# Minibinder designs against gas vesicle protein K

The target is gas vesicle protein K from Candidatus Rokubacteria bacterium.

Target sequence: MTAFTPEQRTILRAITRIISVHLGELVNLIQRTNMQLVTLHNILGEKGVITADEWNSAIAEVRAAFAVDLATNPQLQALNDELGRLLDGGQGERPSEERASP

Starting binder: DRRRSRRDIIRFFARFLIGQFLEFLDIIEDFLEELLKALKKFAELLEKNDDDPDNTKSVTRLIETVQQLLSQVDDKQEKAEEAKEAAV

Predicted structure:
């Protein structure tokens, strides 16, 4: 496989933009959520409404529930590997070796 | 009543976390839907250009993977909505 056409490269650039936009949205959500959790932790702890043990137990339960599927999801791993290879090939720095070889 | 107040706080906290998880899933869903559209367009261009079969196979697998991930997101959205109603 030789280099992609201009139309194909335009779509690969659009995919890169889609990734960048949604990564930005995720970073914003994470930062906002962290800020809200710190605020909640400080208010509840300072008012004596929950103990440190209660807080740590709740965090551990939530962390375990979130970690199970996304961190070990084989479809996400495949997406990351295959999409990464497609995008690397579309940047136009593949020199003499043709993609059809591998 | 301290027991009742603590239970109310735990329910508020659970609803807050479920809401944040649903917002997270919305972002993932939007990403996957836009990616799917772009991949389908890319596949159309590959077919039009009589391109290398390896590229067509790779893009087809990507489309299938994205569709599987969208199904997983839909299932998680349903379970999260059920958990949110139970936390009220």
């Amino acid at each position: 496989m030789t280099a992609f056409t201009p139309e194909q490269r335009t779509i690969l650039r659009a995919i890169t933009r889609i990734i960048s936009v949604h990564l930005g949205e995720l970073v914003n959500l994470i930062q906002r959520t962290n800020m809200q959790l710190v605020t909640l932790h400080n208010i509840l702890g300072e008012k004596g409404v929950i103990t440190a043990d209660e807080w740590n137990s709740a965090i551990a339960e939530v962390r375990a529930a979130f970690a199970v599927d996304l961190a070990t999801n084989p479809q996400l791993q495949a997406l990351n590997d295959e999409l990464g290879r497609l995008l690397d090939g579309g940047q136009g720095e593949r020199p003499s070796e043709e993609r059809a070889s591998p | 009543d301290r027991r009742r107040s603590r239970r109310d706080i735990i329910r508020f906290f659970a609803r807050f976390l479920i809401g944040q998880f649903l917002e997270f899933l919305d972002i993932i869903e939007d990403f996957l839907e836009e990616l799917l559209k772009a991949l389908k367009k890319f596949a159309e261009l590959l077919e039009k250009n009589d391109d290398d079969p390896d590229n067509t196979k790779s893009v087809t697998r990507l489309i299938e993977t994205v569709q599987q991930l969208l199904s997983q997101v839909d299932d998680k959205q349903e379970k999260a909505e059920e958990a949110k109603e139970a936390a009220v």

All structures and outcomes here were computed, and none was measured.

## 1. p.Arg6Val and p.Leu45Phe

With p.Arg6Val and p.Leu45Phe in the binder's first helix, predicted binding was much weaker than at the start. Arg6 had only grazed the target, whereas Leu45 had rested against target Glu7, Gln8 and Ile11. A phenyl ring may have been too bulky there, but no reliable complex emerged to separate the two effects.

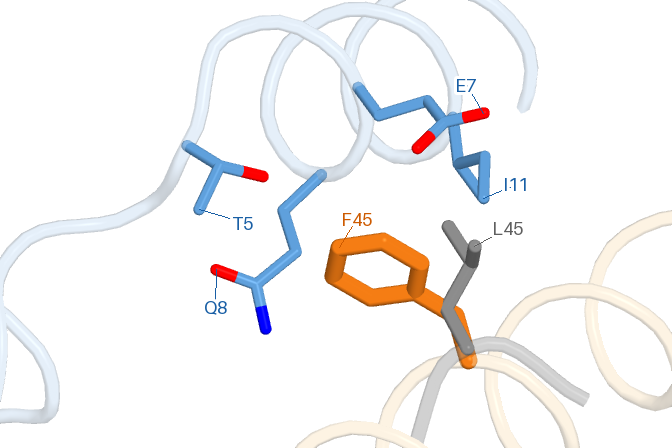
Binder p.Leu45Phe near target Glu7, Gln8 and Ile11, with the old side chain gray, the new one orange and target residues blue. Only one of the repeated predictions is pictured each time, with dashes for its possible hydrogen bonds; some don't hold up in repeat predictions, and the text doesn't count them.

## 2. p.Glu34Leu and p.Phe42Leu

Combining p.Glu34Leu and p.Phe42Leu made predicted affinity far lower and left the binder's placement uncertain. Glu34 had hydrogen-bonded to target His22, which leucine's side chain cannot do. Phe42 had sat among target Phe4, Gln8, Ile11, Leu12 and Leu86, a largely nonpolar patch that leucine might underfill.

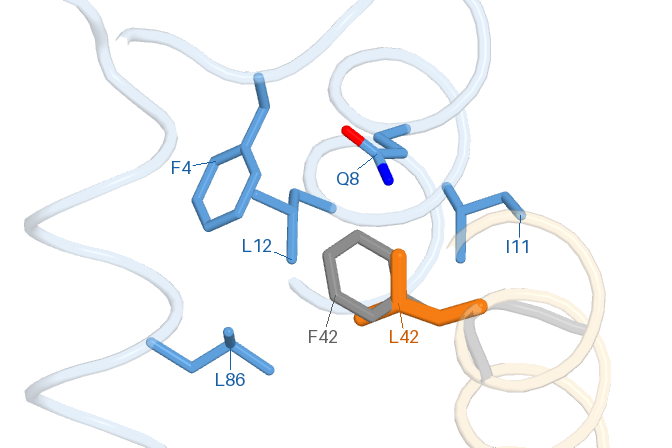
Binder p.Phe42Leu, overlaid on the earlier pose, with target Phe4, Ile11, Leu12 and Leu86.

## 3. p.Phe24Val and p.Gln72Tyr

The modelled interaction got weaker with p.Phe24Val and p.Gln72Tyr. The shorter valine only brushed target Leu26, which Phe24 had covered. On the binder's second helix, tyrosine lost Gln72's hydrogen bonds to target Asn73 and Gln75. Either loss could have mattered.

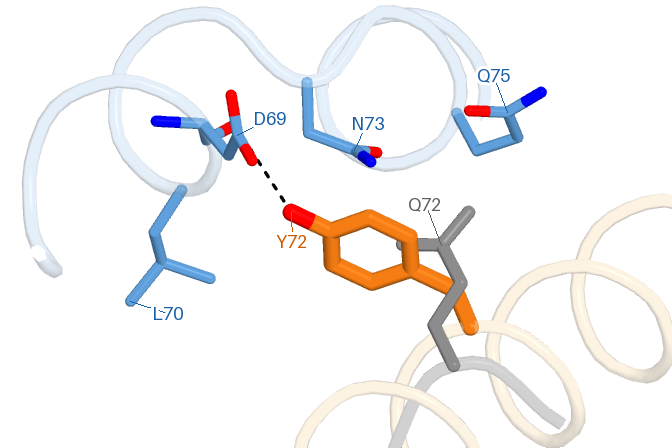
Binder p.Gln72Tyr with target Asp69, Leu70, Asn73 and Gln75.

## 4. p.Arg6Gln and p.Leu69Phe

The design carrying p.Arg6Gln and p.Leu69Phe had much weaker predicted binding and no dependable pose. Binder Leu69 had nestled against target Gln75, Leu76 and Leu79, where a rigid ring may fit poorly. Losing Arg6's charge could also have contributed.

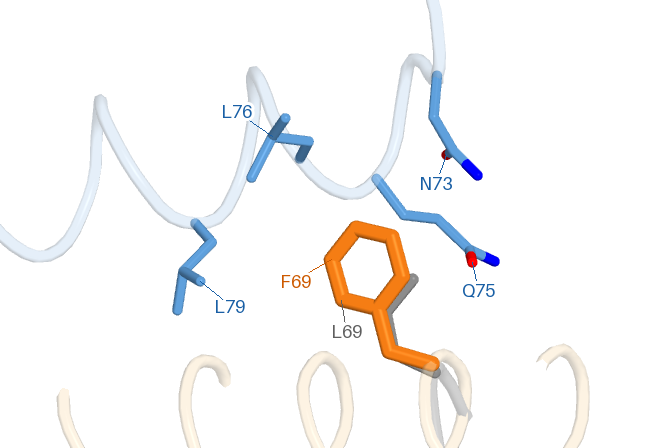
Binder p.Leu69Phe with target Gln75, Leu76 and Leu79.

## 5. p.Gln20Lys and p.Ala83Lys

With p.Gln20Lys and p.Ala83Lys, predicted affinity was higher, and this became the best design so far. Gln20 had hydrogen-bonded to target Thr33. Lysine instead lay against Thr33 and bonded to target Gln36, so its reach may have offset the nearby positive charge of target Arg32. Binder position 83 made no lasting contact before or after, while binder Asn55 newly met target Phe4. Neither replacement was tested alone.

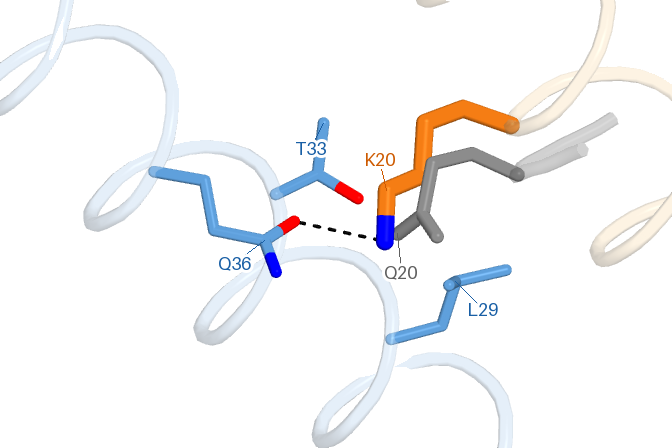
Binder p.Gln20Lys with target Leu29, Thr33 and Gln36.

## 6. p.Leu39Lys and p.Asn49Ala

Introducing p.Leu39Lys and p.Asn49Ala left predicted binding much weaker than in the best design so far, with no trustworthy complex. Both original residues had only skimmed the target, so their contacts explained little. A charge near the nonpolar target residues Ile15 and Leu86 may have been costly.

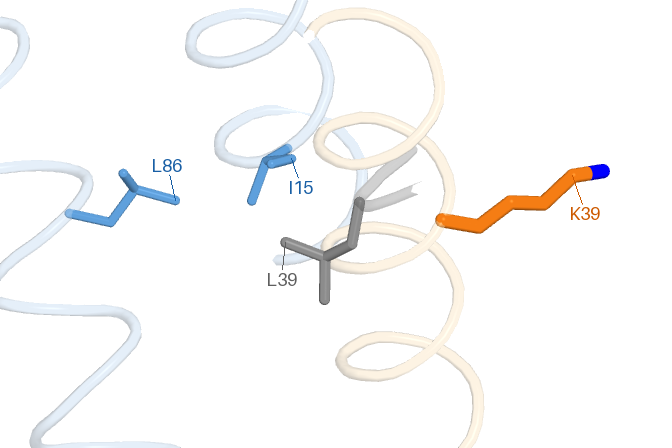
Binder p.Leu39Lys, overlaid on the earlier pose, with target Ile15 and Leu86.

## 7. p.Gln72Asn

On its own, p.Gln72Asn made the modelled interaction much weaker. Asparagine kept the amide but was one carbon shorter, and the hydrogen bonds to target Asn73 and Gln75 disappeared. Binder Asp51 also lost its bond to target Gln8. Together with the tyrosine design, this suggested that position 72 needed glutamine's particular reach and geometry.

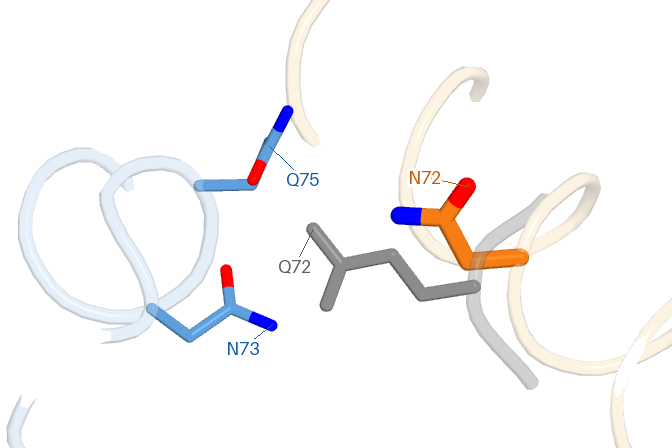
Binder p.Gln72Asn with target Asn73 and Gln75.

## 8. p.Arg2Asn and p.Phe13Leu

Predicted binding was stronger with p.Arg2Asn and p.Phe13Leu, and both were carried forward. Binder position 2 went from marginal contact to none that persisted. Phe13 had touched target Leu40, Leu44, Trp55 and Ala58, while leucine kept only Trp55. However, binder Arg6 now reached target Val49, and binder Ile10 reached target Glu54. The smaller side chain may have let the helix settle differently, though its effect was not isolated.

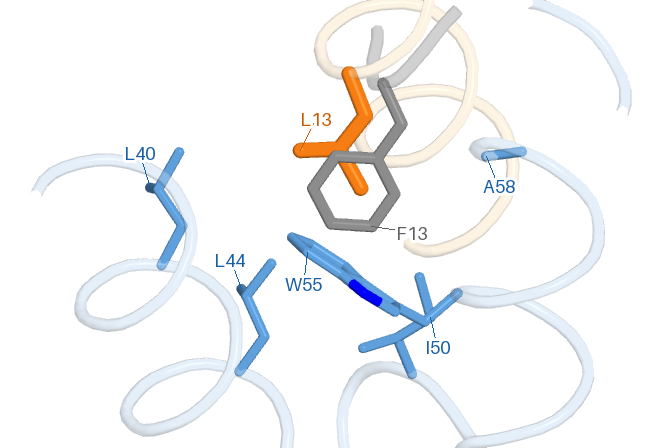
Binder p.Phe13Leu with target Leu40, Leu44, Trp55 and Ala58.

## 9. p.Phe16Val and p.Asn49Ile

Adding p.Phe16Val and p.Asn49Ile gave far lower predicted affinity. Valine no longer reached target Gln36 and Leu37 as Phe16 had, and the new contacts of binder Arg6 and Ile10 vanished. Ile49 touched target Thr5 just as asparagine had. The missing ring was thus the more visible explanation, although both designs that replaced Asn49 fared badly.

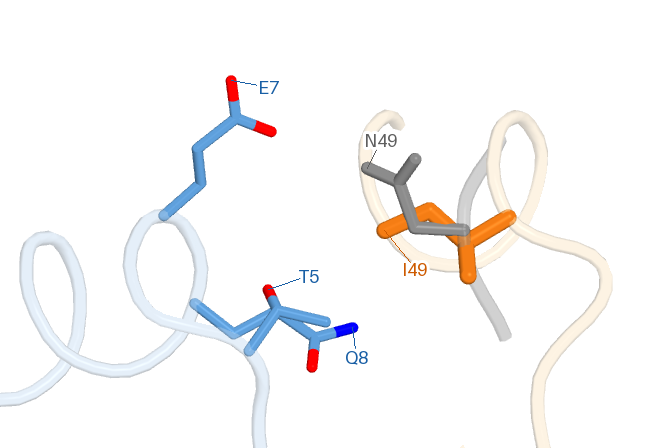
Binder p.Asn49Ile with target Thr5, Glu7 and Gln8.

## 10. p.Ile9Val and p.Arg61Tyr

With p.Ile9Val and p.Arg61Tyr, predicted binding was essentially unchanged, and neither was kept. Valine held on to target Leu44 but lost Val49. Tyrosine traded Arg61's salt bridge with target Glu82 for packing against Ala78 and Glu82, which may have compensated.

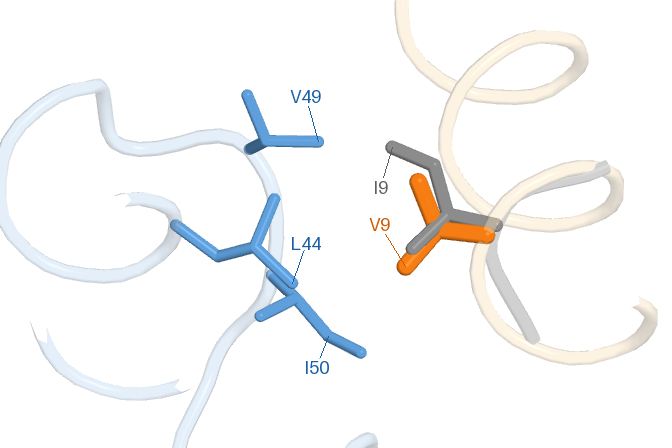
Binder p.Ile9Val with target Leu44, Val49 and Ile50.

## 11. p.Lys20Ser and p.Leu62Tyr

The pair p.Lys20Ser and p.Leu62Tyr produced a much weaker modelled interaction, with no reliable placement. Serine was probably too short to reproduce Lys20's bond to target Gln36. Tyrosine brought bulk and a hydroxyl to where Leu62 had fitted against target Glu82 and Leu83.

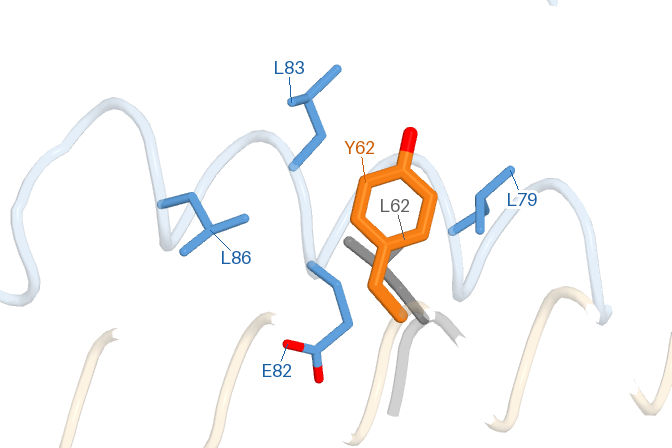
Binder p.Leu62Tyr with target Leu79, Glu82, Leu83 and Leu86.

## 12. p.Leu69Phe and p.Lys83Tyr

When p.Leu69Phe was paired with p.Lys83Tyr, predicted affinity was much lower. Phe69 touched target Gln75 but lost Leu76 and Leu79, while binder position 83 met target Ala65 with either side chain. This pointed to a poor fit for the ring at 69, despite its nonpolar character.

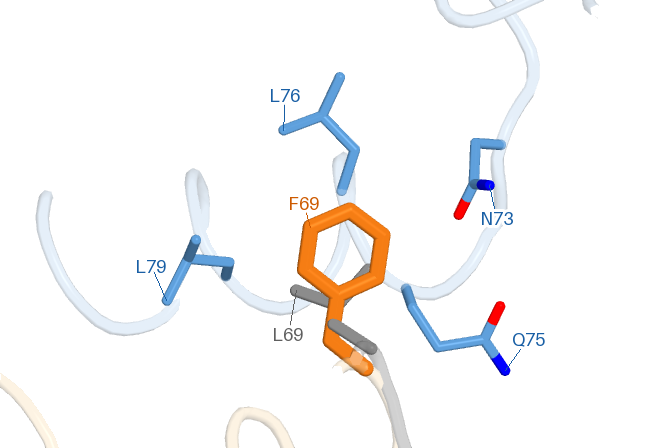
Binder p.Leu69Phe with target Asn73, Gln75, Leu76 and Leu79.

## 13. p.Ala14Met

The single replacement p.Ala14Met made the modelled interaction stronger, giving a new best design so far. Alanine, on the binder's first helix, had scarcely reached target Val62. Methionine lay across target Ala58, Glu61 and Val62, so its long, flexible, nonpolar side chain probably filled unused space. Binder Phe16 also gained contact with target Leu40, though binder Arg6 lost target Val49.

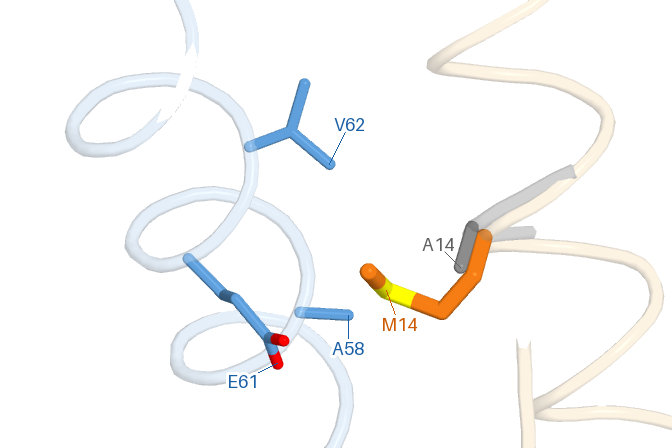
Binder p.Ala14Met with target Ala58, Glu61 and Val62.

## 14. p.Leu69Ala and p.Lys76Ala

With p.Leu69Ala and p.Lys76Ala, predicted binding was far weaker. Ala69 lost leucine's packing against target Gln75, Leu76 and Leu79, and contacts also fell away at binder Ile9, Leu13 and Met14. Binder Lys76 had only grazed target Ala67, so shortening position 69 was the likelier cause.

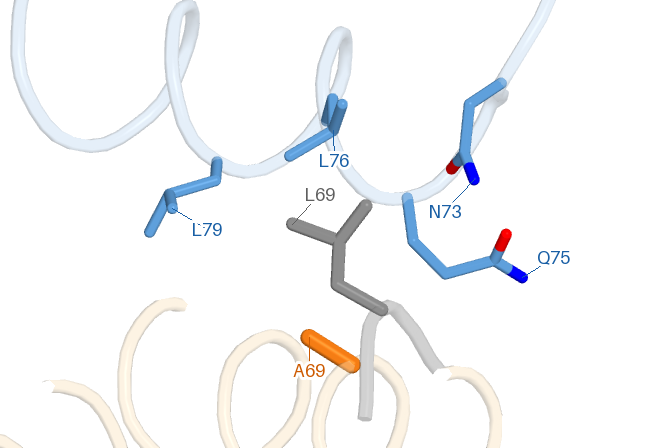
Binder p.Leu69Ala with target Gln75, Leu76 and Leu79.

## 15. p.Leu69Ser and p.Ala80Glu

For p.Leu69Ser with p.Ala80Glu, predicted affinity was much lower. The small, polar serine kept no stable hold on the target. Binder Ala80 had lain against target Phe66, whereas glutamate sat near target Asp69 and may have been repelled. Contacts along the binder's first helix also rearranged.

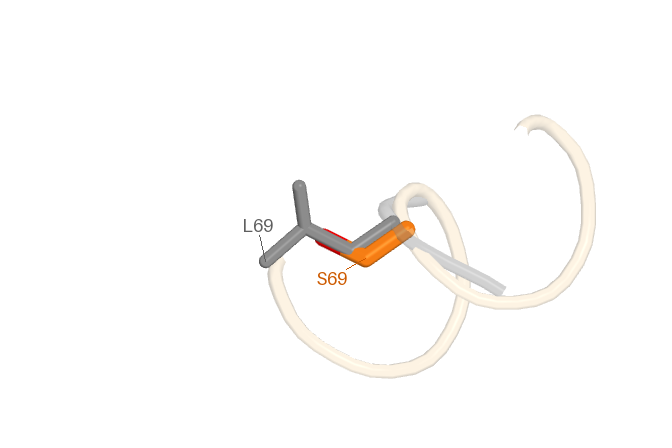
Binder p.Leu69Ser, with the old binder overlaid on the new pose and no target residue near enough to draw.

## 16. p.Leu62Arg

The modelled interaction became much weaker with p.Leu62Arg. Leucine had packed against target Leu79, Glu82, Leu83 and Leu86, but arginine made no lasting contact, even with acidic Glu82. As with tyrosine, a larger and more polar side chain appeared ill suited to this leucine-rich patch.

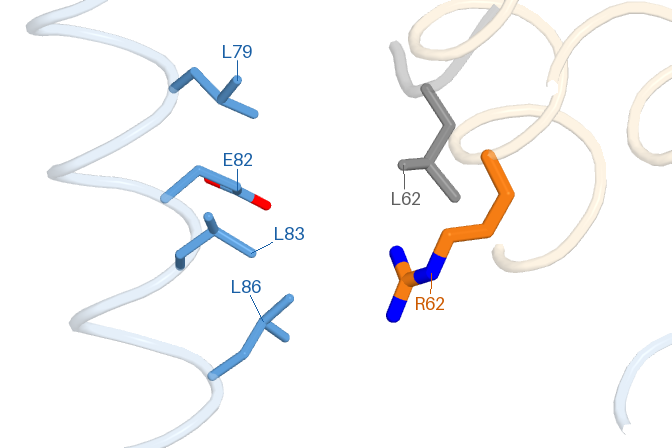
Binder p.Leu62Arg with target Leu79, Glu82, Leu83 and Leu86.

## The best design

Design 13 was the best overall, carrying p.Arg2Asn, p.Phe13Leu, p.Ala14Met, p.Gln20Lys and p.Ala83Lys. Its interface was modelled with confidence, and its predicted binding was much stronger than at the start.

Final binder: DNRRSRRDIIRFLMRFLIGKFLEFLDIIEDFLEELLKALKKFAELLEKNDDDPDNTKSVTRLIETVQQLLSQVDDKQEKAEEKKEAAV

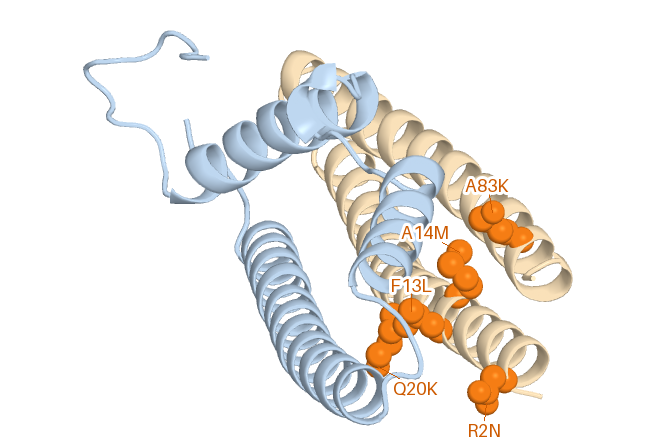
The final complex, with the target pale blue, the binder pale orange and side chains differing from the start as orange spheres.

## What the target wanted

The predictions favored well-fitted nonpolar side chains on both binder helices. Single replacements supported methionine at binder position 14, against target Ala58 and Val62, and leucine at 62, against target Leu79, Leu83 and Leu86. Paired replacements consistently supported Leu69 and, less firmly, the rings of binder Phe16, Phe24 and Phe42. Extra bulk was not always favored, since leucine served at binder position 13.

Among polar contacts, the models preferred binder Gln72, which reached target Asn73 and Gln75. Binder Lys20, bonded to target Gln36, belonged to a favorable pair, while Arg61's salt bridge appeared replaceable. The changes to avoid were a shorter amide at 72, large polar residues at 62, and aromatic or small residues at 69.